# Shaping a minibinder against a bacterial PEGA domain protein

The target is a bacterial PEGA domain-containing protein, and the sequence used may be just one domain of it. Its site spans several beta strands and nearby loops, including the C-terminal tail.

Target sequence: MVNRSPRCACCVLLFTLALAGCPGPPKPRPRPVGELTIQCEPKTAEVFVDDRYQGTVAALRGRPLTLLVGSRRIELRQEGYFSSFHDVKIVRGVRQTISVVLRREPF

The binder has 93 residues and meets the site with its N-terminal loop, helix 1 and helix 4.

Starting binder: QWQFSGTYSLHETALLGLRVSFEDFKRIAVEVLAEHGATAEELAELRRATSRRELVRVIQRVTFNILRRNGGDESIGDAIYARLMARLRRALQ

Computed backbone of the complex, before any changes:
């Protein structure tokens, strides 16, 4: 009486997976931003870029704003003073400075 | 970069605006800026102003935006303020 062993399928799947290194992430494109430094008296003046509040001149502490390239409308606003409006063409990788002394209004 | 400085005309407009009623100042501002190509939204901003200070700030912004839409032509800003001053002076007669 010959016992026939069932086929032992010890399939140890030895995957010798060559870990091909994953391609690195795509190289980031350069950011389309430039920088704008604002110097203003009084330093309590509020800064708006395209109607978006950025903080006071004092709060910026001389640090440049990082802005998208293109024409930007800058407003410097202070109670008791006329606002100052500027059209600034922001250029990629370029730092610019605007400097203004606000003028009192008669109100 | 550029700005429209019209500082004398802005100051004179504000002084004349003190001498007329706030509602007359606002009405004249709306009419003059409408004549010079202010948008419906910009005119609505003028109408919503609740003080002479706010109205002058809106006049400045709308005038500056008209200049921006016209390639920064300062003569347009000069014409707007000249018309504002003329209308305000007439209202004082």
């Amino acid at each position: 009486m010959v016992n026939r062993s069932p086929r032992c399928a010890c399939c140890v799947l030895l995957f010798t997976l060559a870990l091909a290194g994953c391609p690195g992430p795509p190289k980031p494109r350069p950011r389309p931003v430039g920088e704008l430094t604002i110097q203003c008296e009084p330093k309590t003046a509020e800064v708006f870029v395209d109607d978006r509040y950025q903080g006071t001149v004092a709060a910026l502490r001389g640090r440049p704003l990082t802005l998208l390239v293109g024409s930007r409308r800058i407003e410097l606003r202070q109670e008791g003073y006329f606002s100052s409006f500027h059209d600034v063409k922001i250029v990629r990788g370029v730092r610019q400075t605007i400097s203004v002394v606000l003028r009192r209004e008669p109100f | 970069q550029w700005q429209f400085s019209g500082t004398y005309s802005l100051h004179e407009t504000a002084l004349l605006g003190l001498r007329v009623s706030f509602e007359d100042f606002k009405r004249i501002a709306v009419e003059v800026l409408a004549e010079h190509g202010a948008t419906a939204e910009e005119l609505a901003e003028l109408r919503r102003a609740t003080s002479r200070r706010e109205l002058v700030r809106v006049i400045q912004r709308v005038t500056f935006n008209i200049l921006r839409r016209n390639g920064g032509d300062e003569s347009i800003g000069d014409a707007i303020y000249a018309r504002l001053m003329a209308r305000l002076r007439r209202a004082l007669q």

All structures and outcomes here come from a structural model, so they are plausible predictions that no measurement has confirmed. Each trial mutates the template, meaning the best binder so far, and is judged against it.

## The helices and the target's tail

In helix 4, Arg57 rests against the target's Arg77, although both are positive. What does Arg57 to Leu do?

It is expected to hurt badly. Leu57 only grazes the target's Glu105, and binder Ala14 loses contact with target Phe82. The original packing may be worth more than the charge repulsion costs.

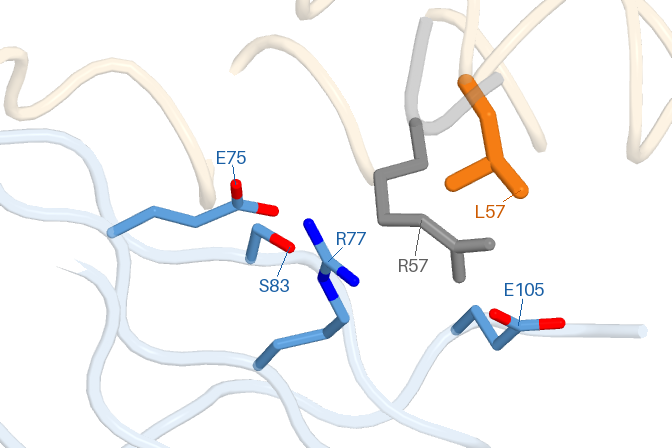
Arg57 to Leu, with the old side chain gray, the new one orange, and target Glu75, Arg77, Ser83 and Glu105 blue. Each close-up shows one of several predicted models, with close polar atoms joined by dashes; some don't hold up in repeat predictions, and the text doesn't count them.

Leu10, in helix 1, lies against the target's Phe82. How does Leu10 to Glu fare?

The calculation strongly disfavors it and finds no reliable placement for the binder. A carboxylate is probably a poor substitute for a hydrocarbon beside an aromatic ring.

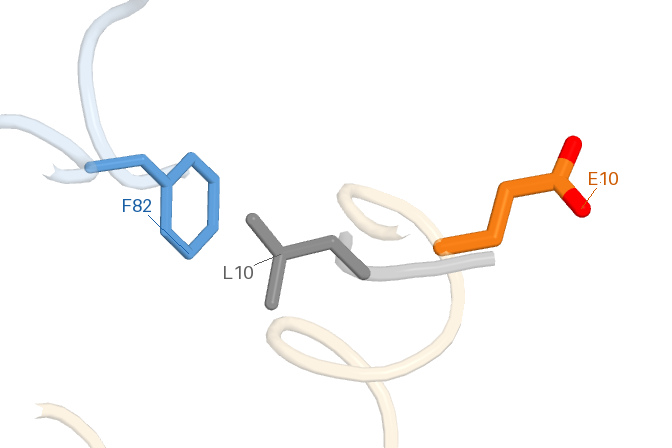
Leu10 to Glu beside target Phe82.

Farther along helix 1, Leu18 touches the target's Phe107. What follows from Leu18 to Met?

This mutation is predicted to be advantageous and enters the template. Met18 reaches both Pro106 and Phe107 of the target, perhaps because its longer, flexible chain follows the tail more closely. Elsewhere, binder Gln1 gains a hydrogen bond to the backbone of target Thr97, while binder Thr7 and Ala14 lose some packing.

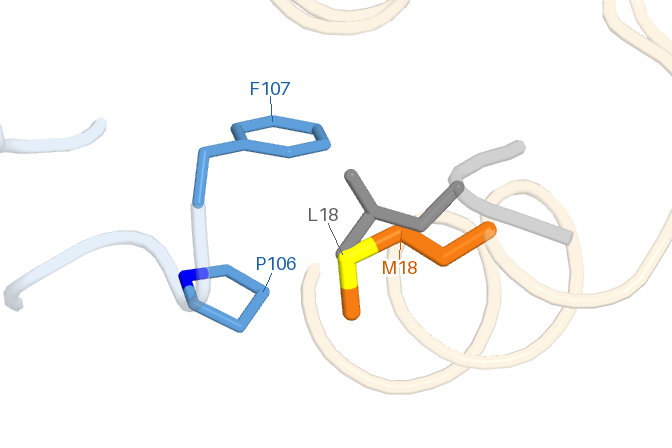
Leu18 to Met with target Pro106 and Phe107.

His11, also in helix 1, contacts the target's Phe82 and Pro106. Does His11 to Leu change anything?

It is predicted to be tolerated without benefit, so the template keeps histidine. Leu11 has the same partners, suggesting that this packing does not need histidine's polar atoms.

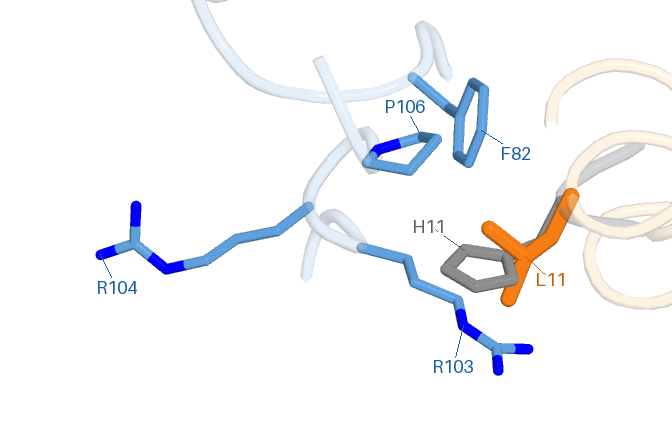
His11 to Leu among target Phe82, Arg103, Arg104 and Pro106.

What if His11 to Trp is paired with Val56 to Leu, at a helix 4 position touching the target's Phe82 and Phe107?

The pair is expected to make no real difference and is not kept. Trp11 adds contact with target Glu105, and Leu56 retains valine's partners. Gains may be offset as binder Gln60 loses its packing against target Ser83.

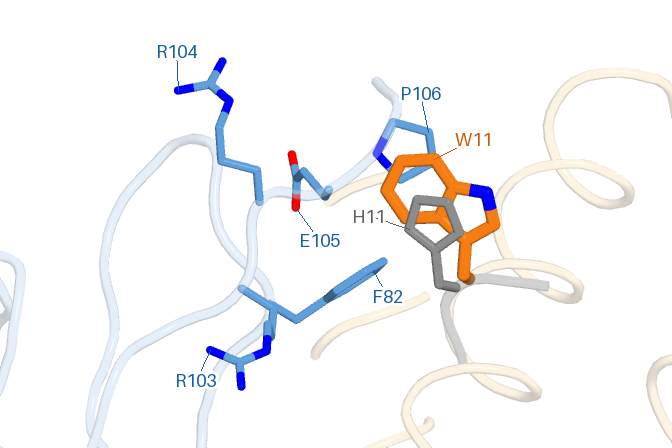
His11 to Trp near target Phe82, Glu105 and Pro106.

Thr7, early in helix 1, only brushes the target's Phe82 and Arg103. What is the effect of Thr7 to Tyr?

The calculation favors it, and Tyr7 joins Met18 in the template. Tyrosine settles against both target residues and forms a hydrogen bond to the backbone of target Ser83. Its ring seems to fill space that threonine cannot reach.

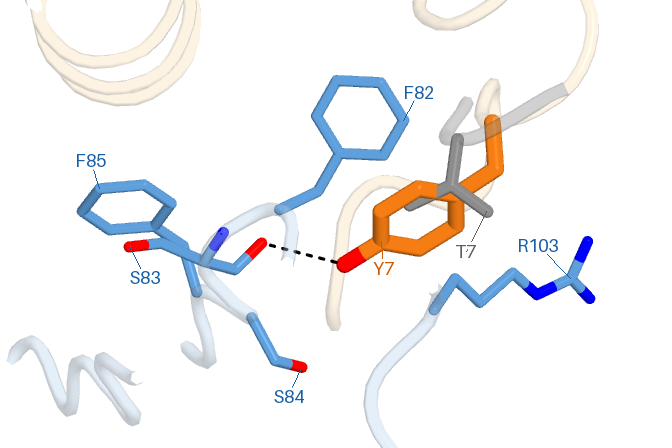
Thr7 to Tyr with target Phe82, Ser83 and Arg103.

His11 still sits against the target's Phe82 and Pro106. How does His11 to Tyr compare?

It is predicted to be severely damaging, leaving no dependable model of the complex. The contacts do not explain this, and size alone is an unlikely cause, since the larger tryptophan is tolerated alongside Leu56 in the earlier template.

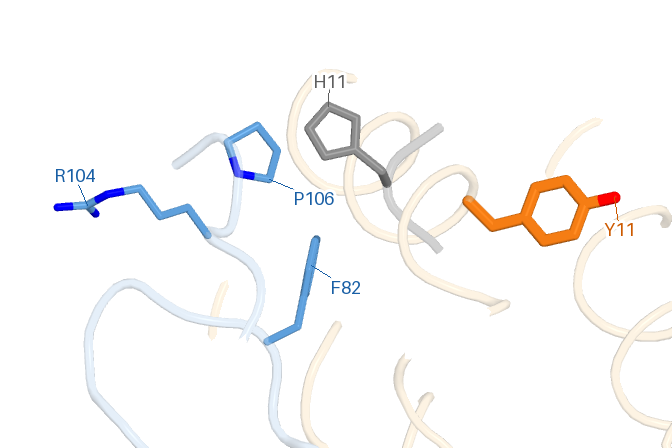
His11 to Tyr, overlaid on the earlier design's pose, near target Phe82, Arg104 and Pro106.

## The N-terminal loop and neighboring helices

Trp2, in the binder's loop, leans on the target's Asp87 and hydrogen-bonds to it, including backbone to backbone. What happens with Trp2 to Gln?

This is expected to hurt greatly, and the binder's position becomes uncertain. Glutamine can form hydrogen bonds, so the missing ring is the likelier problem.

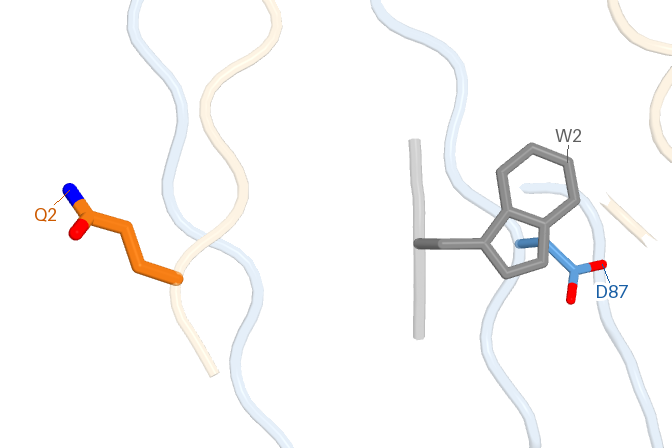
Trp2 to Gln, overlaid on the earlier design's pose, beside target Asp87.

At the same contact with target Asp87, what about Trp2 to Phe?

The calculation is indifferent, and tryptophan stays. Phe2 preserves the packing and backbone pairing but drops the additional hydrogen bond to target Asp87. An aromatic surface appears to matter more than that bond.

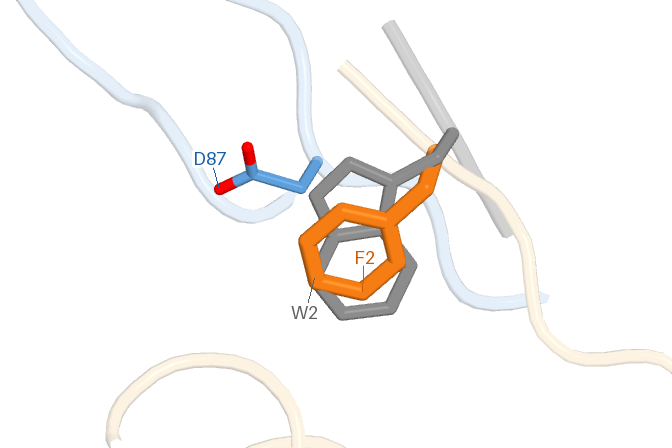
Trp2 to Phe beside target Asp87.

Loop residue Phe4 skims the target's Phe85, while Gln60 of helix 4 contacts that ring and hydrogen-bonds to the backbone of target Ser83. How do Phe4 to Val and Gln60 to Asn fare together?

They are heavily disfavored by the calculation, which yields no convincing complex. The shorter asparagine might fall short of the target's backbone, but either mutation could be responsible.

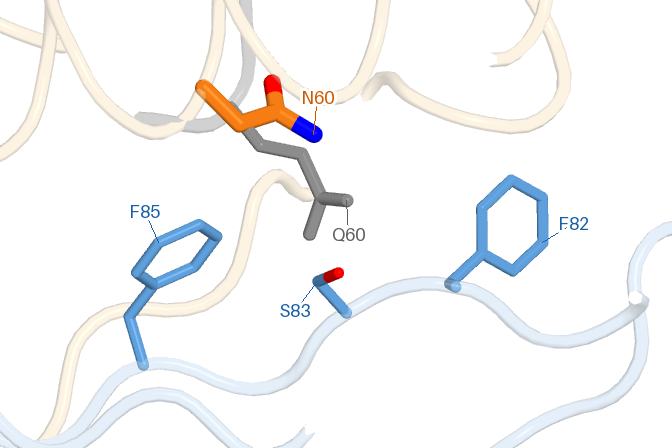
Gln60 to Asn with target Phe82, Ser83 and Phe85.

Binder Tyr7 engages the target's Phe82, Ser83 and Arg103, and Arg52 of helix 4 touches target Phe107. What comes of Tyr7 to Asp with Arg52 to Lys?

The combination is predicted to be very damaging, and the binder cannot be placed with confidence. Losing tyrosine's packing is a plausible cause, though the lysine is never tested alone.

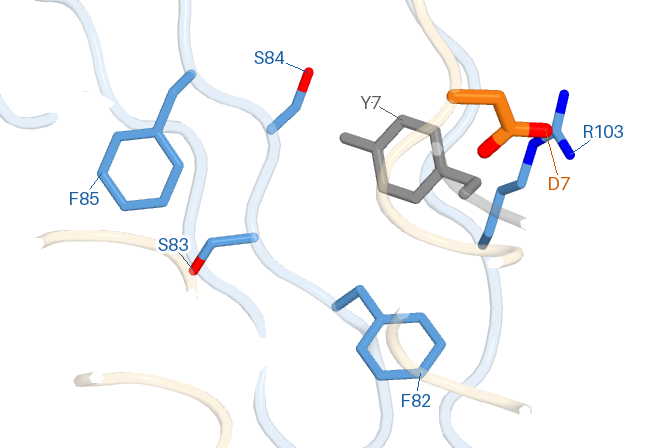
Tyr7 to Asp, overlaid on the earlier design's pose, near target Phe82, Ser83 and Arg103.

Ala14 of helix 1 nestles among the target's Phe82, Pro106 and Phe107. What if Ala14 to Val accompanies Trp2 to Gln, beside target Asp87?

Together they are expected to hurt severely, with no trustworthy bound arrangement. Gln2 does as much alone, so the trial reveals little about valine.

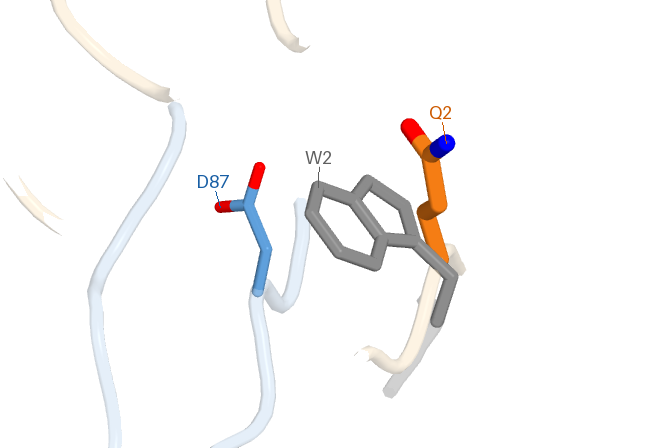
Trp2 to Gln next to target Asp87.

In the loop, Gln3 touches and hydrogen-bonds to the target's His86. How does Gln3 to Arg combine with Trp2 to Gln?

The calculation sharply disfavors this pair and leaves the binding geometry unresolved. Removing the tryptophan could again account for the result, so arginine's own effect is unknown.

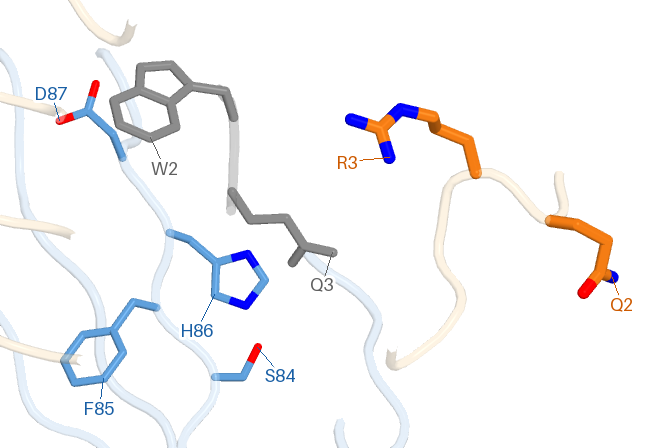
Trp2 to Gln and Gln3 to Arg, overlaid on the earlier design's pose, along target Ser84 through Asp87.

## Helix 1 around the target's Phe82

With binder Ala14 tucked against the target's Phe82, Pro106 and Phe107, what does Ala14 to Asp do?

It is predicted to be highly damaging, and no credible interface emerges. Burying a larger, charged group among these nonpolar rings is probably costly.

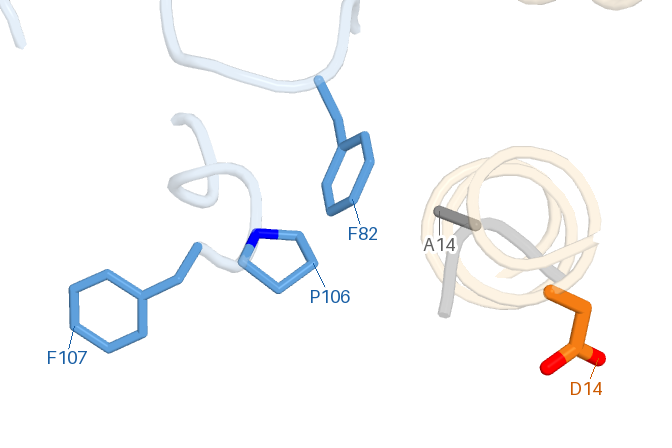
Ala14 to Asp among target Phe82, Pro106 and Phe107.

Binder Ser9 makes no lasting contact with the target, whereas its neighbor Leu10 covers target Phe82. What is the result of Ser9 to Leu with Leu10 to Asp?

The pair is expected to hurt a great deal. Neither new residue holds a steady contact, and binder Trp2 loses its backbone pairing with target Asp87, although binder Gly6 gains one with target Phe85. Given the earlier glutamate result, the acid at position 10 is the main suspect.

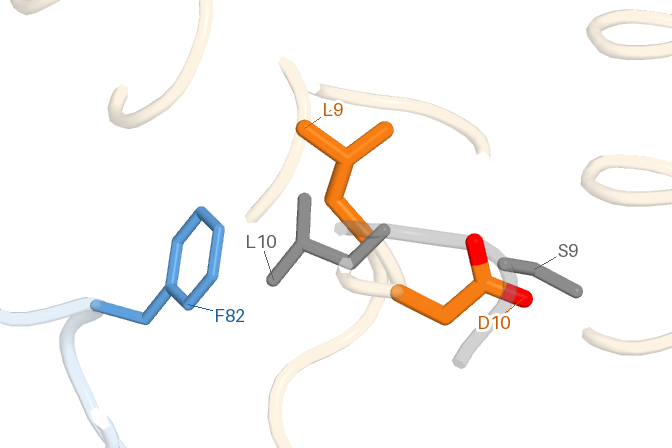
Ser9 to Leu and Leu10 to Asp with target Phe82.

## Along the target's strands

Arg68 of helix 4 forms a salt bridge with the target's Asp87 while lying against the target's like-charged Arg73. How does Arg68 to His fare?

The calculation disfavors it. His68 still touches target Arg73 but offers target Asp87 a hydrogen bond in place of the salt bridge. The lost attraction probably outweighs any relief from repulsion.

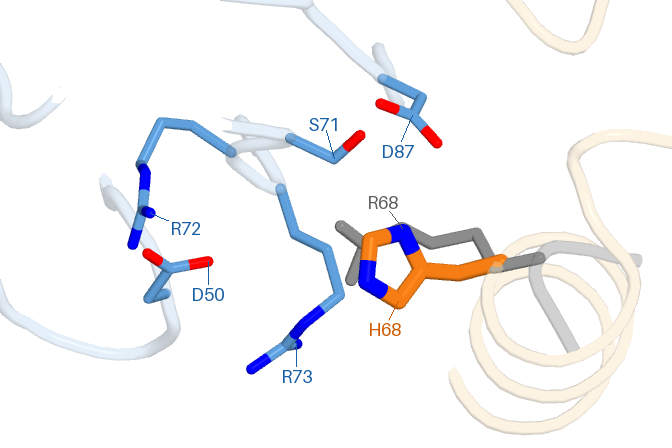
Arg68 to His near target Arg73 and Asp87.

Loop residue Phe4 makes only glancing contact with the target's Phe85, and Asn65 of helix 4 hydrogen-bonds to target Arg73. What do Phe4 to Leu and Asn65 to Leu do together?

They are expected to help, and both enter the template. Leu4 packs against target Phe85 and pairs with its backbone, while Leu65 gives up the hydrogen bond and scarcely reaches target Arg73. Binder Arg61 also gains a salt bridge with target Asp51. A better-seated loop may explain the gain, but neither mutation can be credited alone.

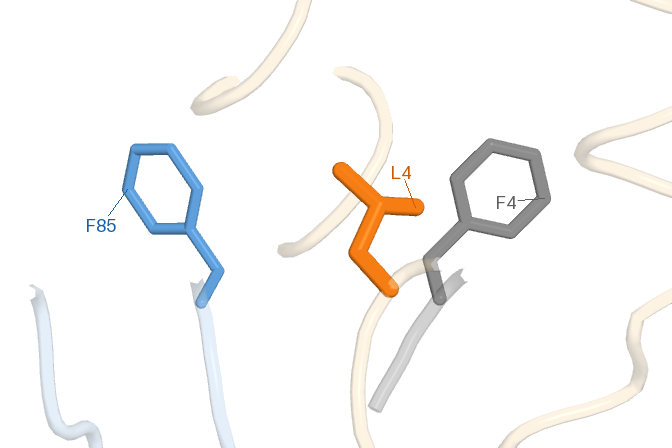
Phe4 to Leu beside target Phe85.

In this template, Arg68 still bridges to the target's Asp87 beside target Arg73. What about Arg68 to Leu?

It is predicted to be seriously damaging. Leu68 touches both residues but cannot form a salt bridge, and binder Trp2 loses its packing and hydrogen bonds with target Asp87. As with histidine, contact without a dependable positive charge seems insufficient.

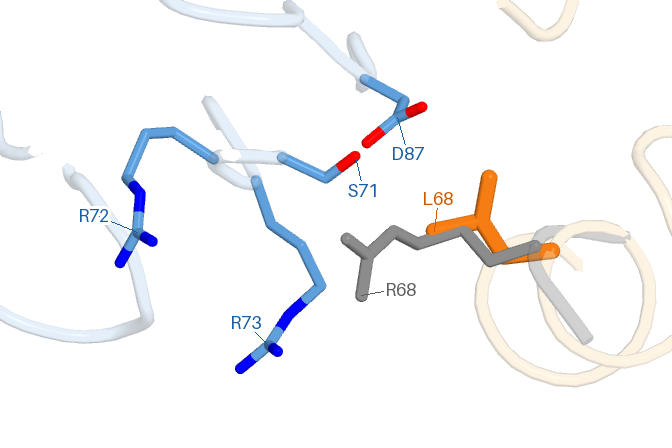
Arg68 to Leu near target Arg73 and Asp87.

## The whole interface

The best design carries Phe4 to Leu, Thr7 to Tyr, Leu18 to Met and Asn65 to Leu. The calculation strongly favors it over the starting binder and models its interface with confidence.

Final binder: QWQLSGYYSLHETALLGMRVSFEDFKRIAVEVLAEHGATAEELAELRRATSRRELVRVIQRVTFLILRRNGGDESIGDAIYARLMARLRRALQ

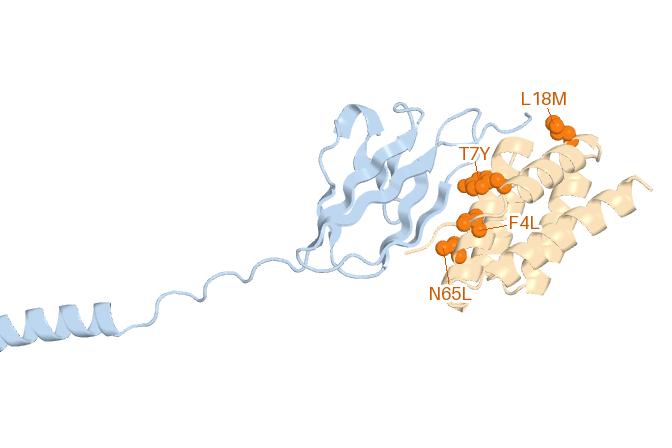
The final complex, with the target pale blue, the binder pale orange, and side chains that differ from the start as orange spheres.

Around the target's Phe82, Pro106 and Phe107, the predictions favor a largely nonpolar face on helix 1: tyrosine at binder position 7, leucine at 10, alanine at 14 and methionine at 18. Position 11 accepts histidine or leucine, and binder Val56 covers the same patch from helix 4.

Along the target's strands, they favor an aromatic residue at binder position 2, leucines at 4 and 65 taken together, and backbone pairing with target Phe85 and Asp87. Arginine is preferred at binder position 68 for its salt bridge, and binder Arg57 and probably Gln60 are worth keeping.

The predictions argue against acids on helix 1's contact face, glutamine at position 2, tyrosine at 11, and replacing an interface arginine merely because a target arginine lies close by.